Engineer: A tyrosine sits beside a lysine on one strand of our target, the WSC domain-containing protein from Owenia fusiformis, and a nanobody is modelled against it.

The target sequence is: MIPTPICLAIVFYLGCFKDRAHVAGARDMDGLGLPHGFQHQEMTIEICTNYCRTRGFKYAGVQWAYSCYCADKFGKYGNAAESACKMACKGNPNQDCGGDERNGIFLVR

The starting nanobody is: QVQLQESGGGLVQAGGSLRLSCAVSGIISSDYDMYWYRQAPGKQRELVAIINSYGSTGYADSAKGRFTISRDNTKNTVYLQMDNLKPEDTAVYYCNADYGRSEYWGQGTQVTVSS

Analyst: That pair is the target's Tyr59 and Lys58. All structures and outcomes here are computed rather than measured, with each binding change reflecting how a structure prediction model rates the variant's interface.

Engineer: Binder Gly58, in CDR2, only grazes target Leu14. What does Gly58 to Ala do to binding?

Analyst: It enhances predicted binding, and this variant becomes the reference. Ala58 rests against Leu14, so the added methyl probably fills a small hydrophobic gap.

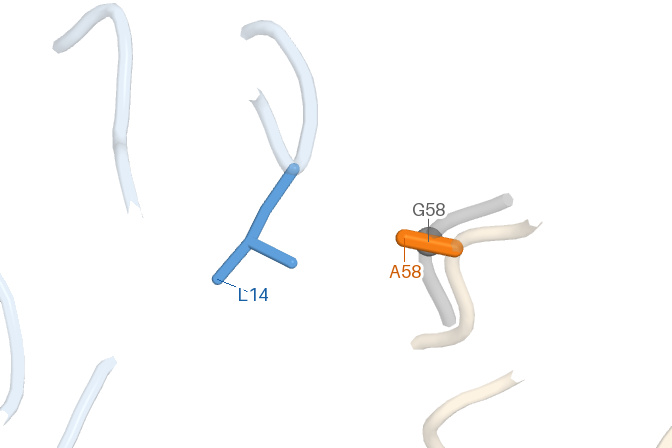
Gly58 to Ala beside target Leu14, with the old side chain in gray, the new one in orange and target residues in blue. Dashes in these pictures mark polar contacts in a single prediction; some don't hold up in repeat predictions, and the text doesn't count them.

Engineer: Binder Tyr54, in CDR2, lies along the target loop from Lys73 to Lys76. Is Tyr54 to Arg likely to make the binder stickier?

Analyst: No, it is predicted to be less sticky. Arg54 forms a salt bridge with target Asp28 but keeps only Lys76 from that loop. The charge pair apparently cannot replace the ring's broad contact.

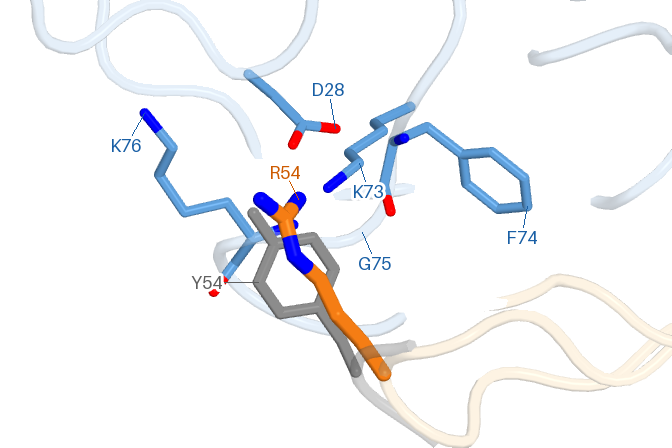
Tyr54 to Arg, with target Asp28 and Lys73 through Lys76.

Engineer: Binder Asp33 in CDR1 and Asp98 in CDR3 both form salt bridges with target Lys58, and Asp33 hydrogen-bonds to target Tyr59. Does Asp33 to His with Asp98 to Trp hurt binding?

Analyst: Yes, predicted binding suffers badly, and the model cannot place the binder reliably. Removing both acids beside Lys58 may be responsible, or the added bulk, but the mutations cannot be judged separately.

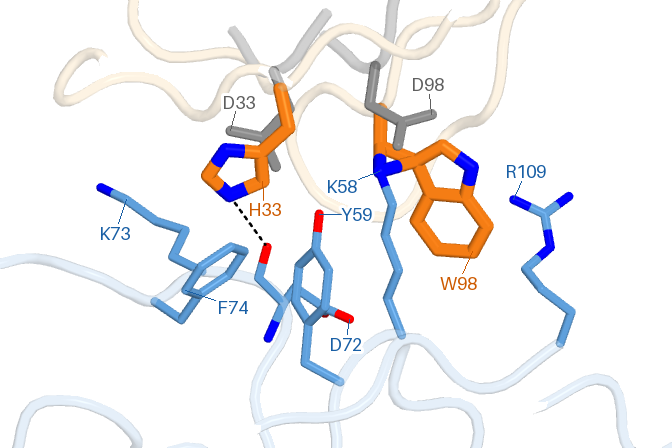
Asp33 to His and Asp98 to Trp, with target Lys58, Tyr59 and their neighbours.

Engineer: Binder Tyr35, in CDR1, hydrogen-bonds to target Tyr59 and leans on Leu107. Explain what Tyr35 to Trp does.

Analyst: It impairs modelled binding. Trp35 touches target Lys58, Tyr59 and Leu107 without the hydrogen bond. The double ring may be too bulky to sit comfortably among them.

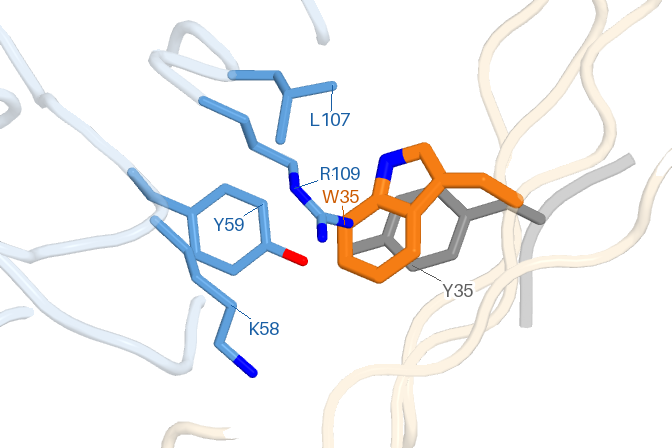
Tyr35 to Trp amid target Lys58, Tyr59, Leu107 and Arg109.

Engineer: Binder Asp33 engages target Lys58 and Tyr59. Is Asp33 to Asn likely to tighten binding?

Analyst: No, binding is expected to weaken. Asn33 keeps the hydrogen bond to Tyr59 but loses the salt bridge to Lys58. The two side chains have nearly the same shape, which points to the charge as the useful feature.

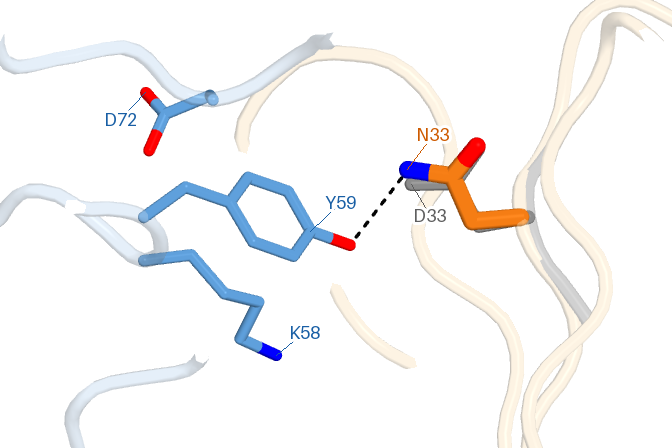
Asp33 to Asn, with target Lys58, Tyr59 and Asp72.

Engineer: Binder Asn52, in CDR2, sits against target Phe74 and hydrogen-bonds to its backbone. Does Asn52 to Arg hurt?

Analyst: Yes, predicted binding falls sharply. No trustworthy arrangement emerges, so the new contacts are unknown. A long, charged side chain plausibly cannot reproduce the short amide's close fit to the backbone.

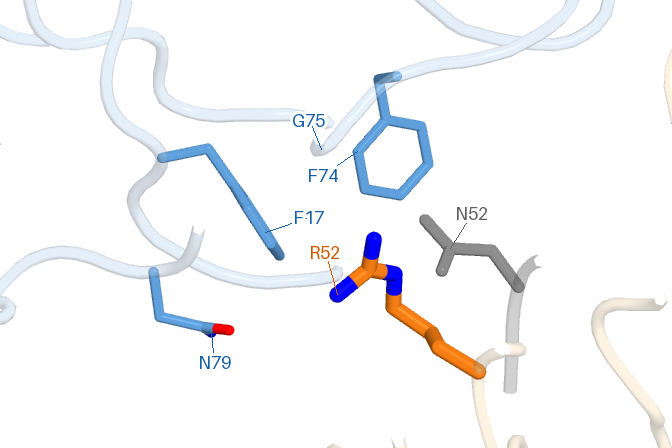
Asn52 to Arg near target Phe17, Phe74, Gly75 and Asn79.

Engineer: Binder Asp98 lies against target Lys58 and pairs with its charge. What does Asp98 to Tyr do?

Analyst: It enhances predicted binding, so the reference now carries Ala58 and Tyr98. The tyrosine contacts target Lys58 and Asp72 and hydrogen-bonds to the latter. Elsewhere, binder Ser56 gains a hydrogen bond to target Asn79, binder Tyr35 meets Lys58, and binder Ile50 trades target Tyr59 and Phe74 for Leu14. A ring along the lysine with a hydroxyl reaching the acid seems to outweigh the lost salt bridge.

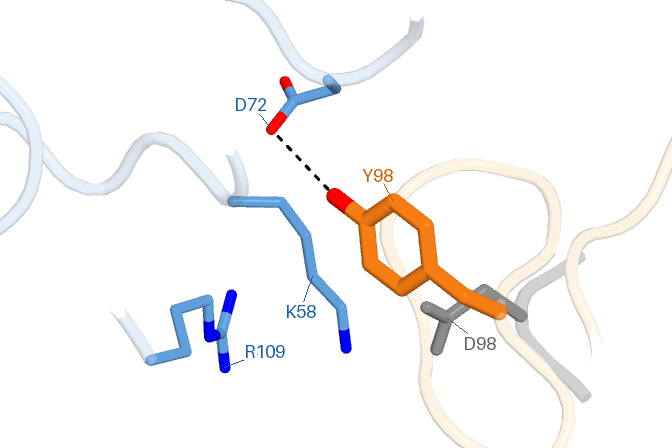
Asp98 to Tyr, with target Lys58, Asp72 and Arg109.

Engineer: Binder Ser53, in CDR2, just brushes target Lys73. Is Ser53 to Asp likely to make the binder stickier?

Analyst: No, it is predicted to be far less sticky. Asp53 does form a salt bridge with Lys73, but binder Tyr98 loses target Asp72, and binder Ser56 loses its bond to target Asn79. The new pairing may pull the binder out of a better position.

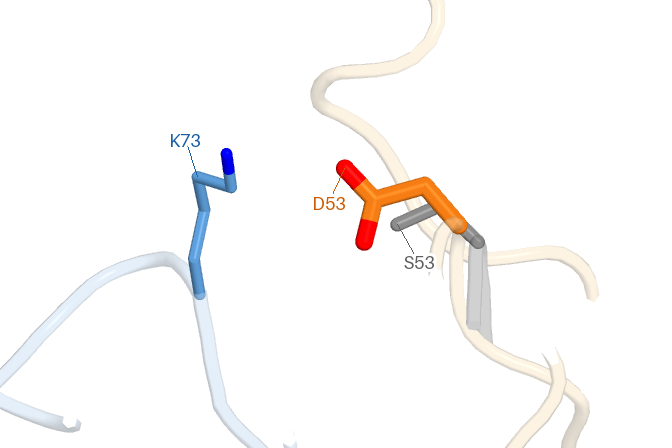
Ser53 to Asp beside target Lys73.

Engineer: Binder Asp33 and Tyr35 both hydrogen-bond to target Tyr59, and Tyr35 also touches target Lys58 and Leu107. Does Asp33 to Ile with Tyr35 to Glu hurt?

Analyst: Yes, the computed loss is large. Ile33 rests on Tyr59, while Glu35 hydrogen-bonds to it and forms salt bridges with target Lys58 and Arg109. Those pairings apparently cannot compensate for losing both the aspartate and the ring, though this variant cannot divide the blame.

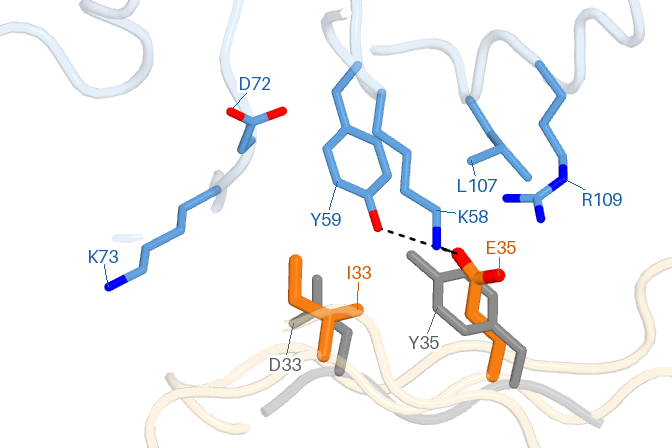
Asp33 to Ile and Tyr35 to Glu, with target residues including Lys58, Tyr59, Leu107 and Arg109.

Engineer: What does binder Tyr35 to Glu do alone, replacing that ring against target Lys58 and Leu107?

Analyst: It impairs predicted binding. Glu35 again pairs with target Lys58 and Arg109, but the Leu107 contact goes, and binder Glu103 loses its own bridge to Lys58. The new acid may be competing for an occupied partner while giving up hydrophobic contact.

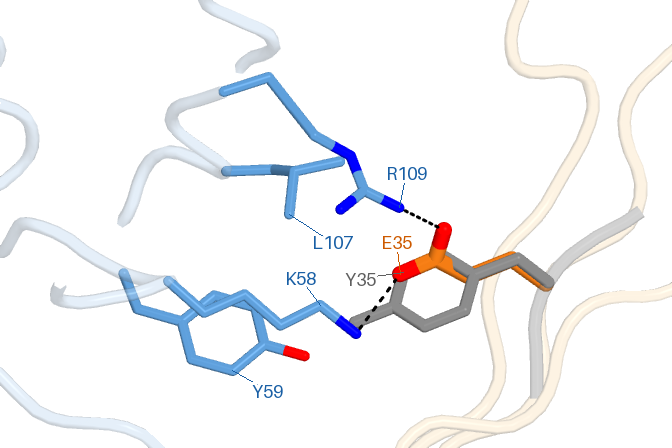
Tyr35 to Glu amid target Lys58, Tyr59, Leu107 and Arg109.

Engineer: In this reference, binder Asp33 contacts the target through its hydrogen bond to Tyr59. Is Asp33 to Val likely to strengthen binding?

Analyst: No, modelled binding is weaker. Val33 scarcely reaches Tyr59, and its side chain cannot hydrogen-bond, so it is probably a poor match for this polar spot.

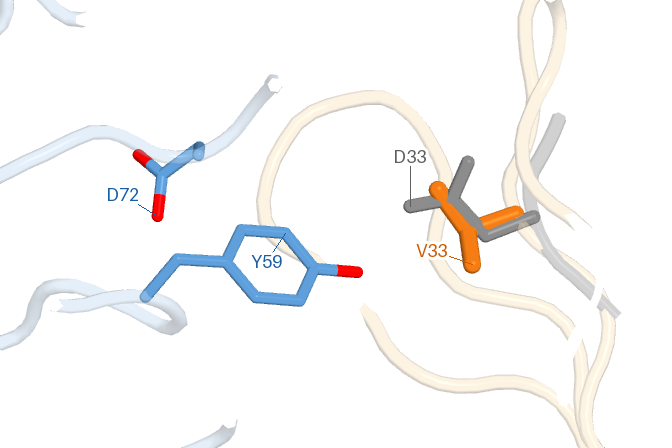
Asp33 to Val near target Tyr59 and Asp72.

Engineer: Binder Asp33 bonds to target Tyr59, while binder Tyr98 contacts target Lys58 and Asp72. Does Asp33 to Ile with Tyr98 to Trp hurt?

Analyst: Yes, predicted binding drops steeply, with no dependable placement of the binder. Both original hydrogen-bonding groups are gone, which may explain it. Tryptophan at 98 again comes with a mutation at 33, so its own effect is unknown.

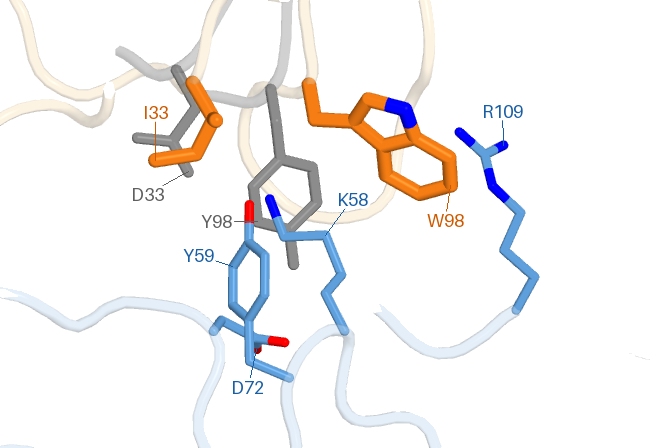
Asp33 to Ile and Tyr98 to Trp, with target Lys58, Tyr59, Asp72 and Arg109.

Engineer: Explain what binder Asp33 to Thr does, putting a hydroxyl where the acid bonds to target Tyr59.

Analyst: It impairs computed binding. Thr33 makes only glancing contact with Tyr59, and binder Tyr98 switches its hydrogen bond from target Asp72 to Arg109. Binder Arg101 also loses a bond to the backbone of target Gly56. Polarity alone seems insufficient at 33.

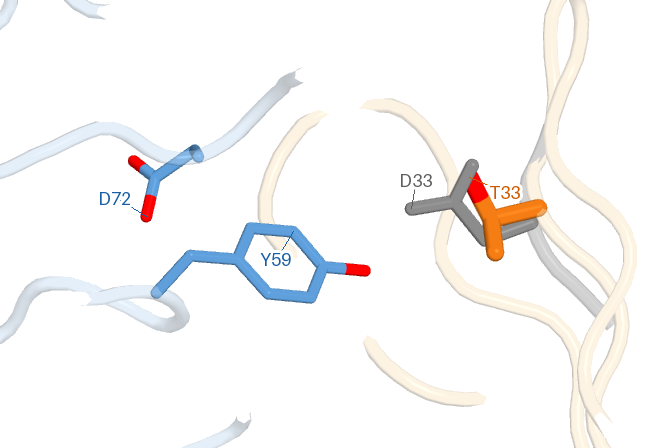
Asp33 to Thr near target Tyr59 and Asp72.

Engineer: With Tyr98 now present, is binder Asp33 to Asn, at that same bond to target Tyr59, likely to make the binder stickier?

Analyst: No, it is predicted to be much less sticky, and the complex is too uncertain to read contacts from. Asp33 has no salt bridge in this reference, but its charge may still matter near the target's lysines.

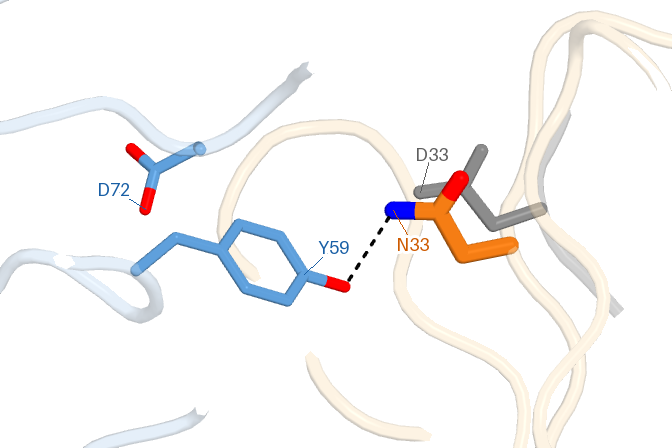
Asp33 to Asn near target Tyr59 and Asp72.

Engineer: Binder Tyr54 still covers target Lys73, Phe74, Gly75 and Lys76. Does Tyr54 to Trp hurt binding?

Analyst: Yes, it hurts in the prediction. Trp54 keeps the rest of the loop but loses Phe74, and binder Ser56 no longer bonds to target Asn79. Arginine also loses Phe74, suggesting that tyrosine's particular shape suits this loop.

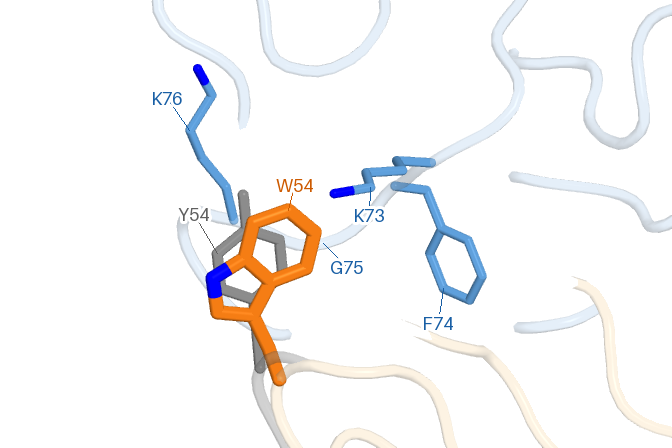
Tyr54 to Trp along target Lys73 through Lys76.

Engineer: Binder Tyr35 touches target Lys58 and Leu107 and bonds to Tyr59, while binder Gly100, in CDR3, has no lasting target contact. What does Tyr35 to Phe with Gly100 to Arg do?

Analyst: The pair enhances predicted binding, and both mutations join the reference. Phe35 keeps Lys58 and Leu107 without the hydrogen bond, Arg100 finds no consistent target partner, and binder Tyr98 gains a bond to target Arg109. The hydroxyl at 35 looks dispensable here, but neither mutation can be credited alone.

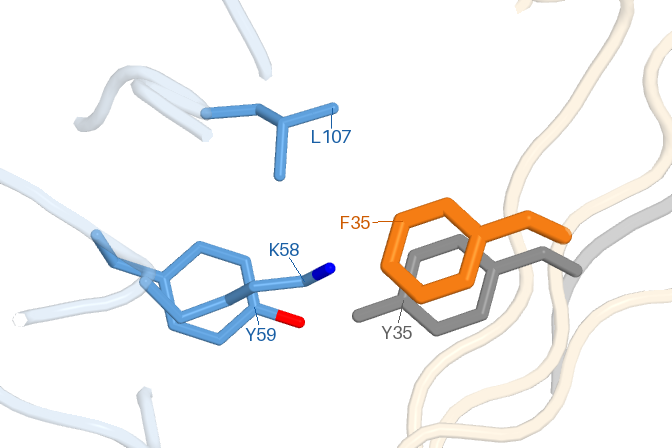
Tyr35 to Phe, with target Lys58, Tyr59 and Leu107.

Engineer: Binder Ser53 still only skims target Lys73. Is Ser53 to Leu likely to make the binder stickier?

Analyst: No, predicted binding is essentially unchanged, so serine stays. Leu53 settles against Lys73 while binder Tyr54 loses its contact there, so one interaction probably just replaces another.

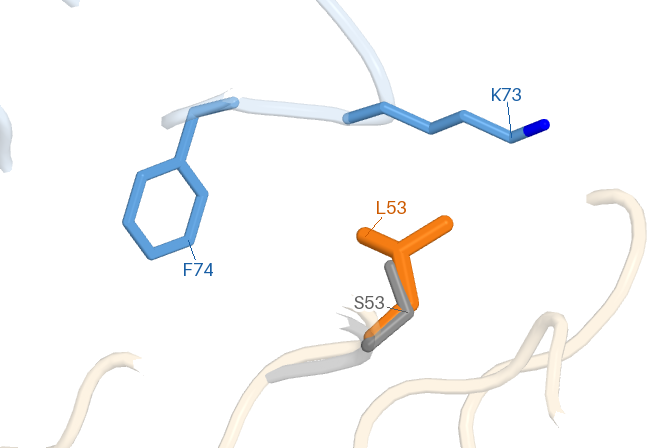
Ser53 to Leu beside target Lys73 and Phe74.

Engineer: Which design comes out best overall?

Analyst: The one combining Gly58 to Ala, Asp98 to Tyr, Tyr35 to Phe and Gly100 to Arg. Its predicted binding is far better than the starting nanobody's, and its interface is modelled with confidence.

Its sequence is: QVQLQESGGGLVQAGGSLRLSCAVSGIISSDYDMFWYRQAPGKQRELVAIINSYGSTAYADSAKGRFTISRDNTKNTVYLQMDNLKPEDTAVYYCNAYYRRSEYWGQGTQVTVSS

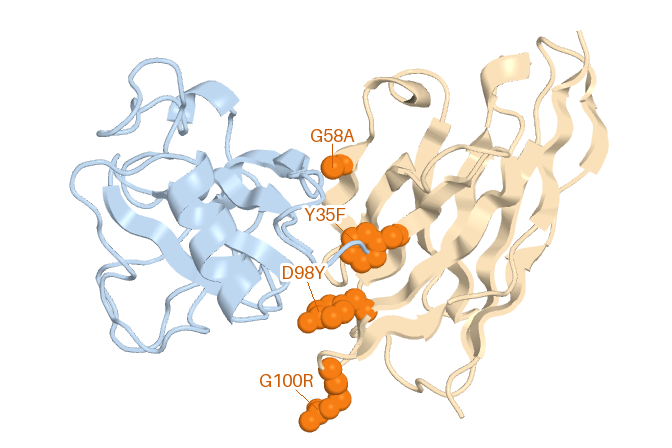
The whole final complex, with the target in pale blue, the binder in pale orange and side chains that differ from the start as orange spheres.

Engineer: So what does this target want from a binder?

Analyst: Around the target's Lys58 and Tyr59, the predictions favor aspartate at binder position 33 to bond with Tyr59, a single aromatic ring at 35 against Lys58 and Leu107, and tyrosine at 98 reaching Asp72 and Arg109. Salt bridges surround these, from binder Asp31 to target Lys73, binder Arg101 to target Asp72, and binder Glu103 to target Lys58 and Arg109.

In CDR2, they favor Asn52 at the backbone of target Phe74, Tyr54 along that same loop, and Ala58 beside Ile50 on target Leu14. Binder Leu47 and Ala60 cover target Phe12, and binder Ser56 meets target Phe17 and Asn79, though no variant tests those three positions.

The predictions argue against replacing binder Asp33, even with asparagine, and against tryptophan at 35 or 54 and arginine at 52 or 54. They also disfavor acids at 35 and 53, despite the positive charges facing them. On this surface, a new salt bridge appears to be a poor trade when it displaces ring contacts or existing hydrogen bonds.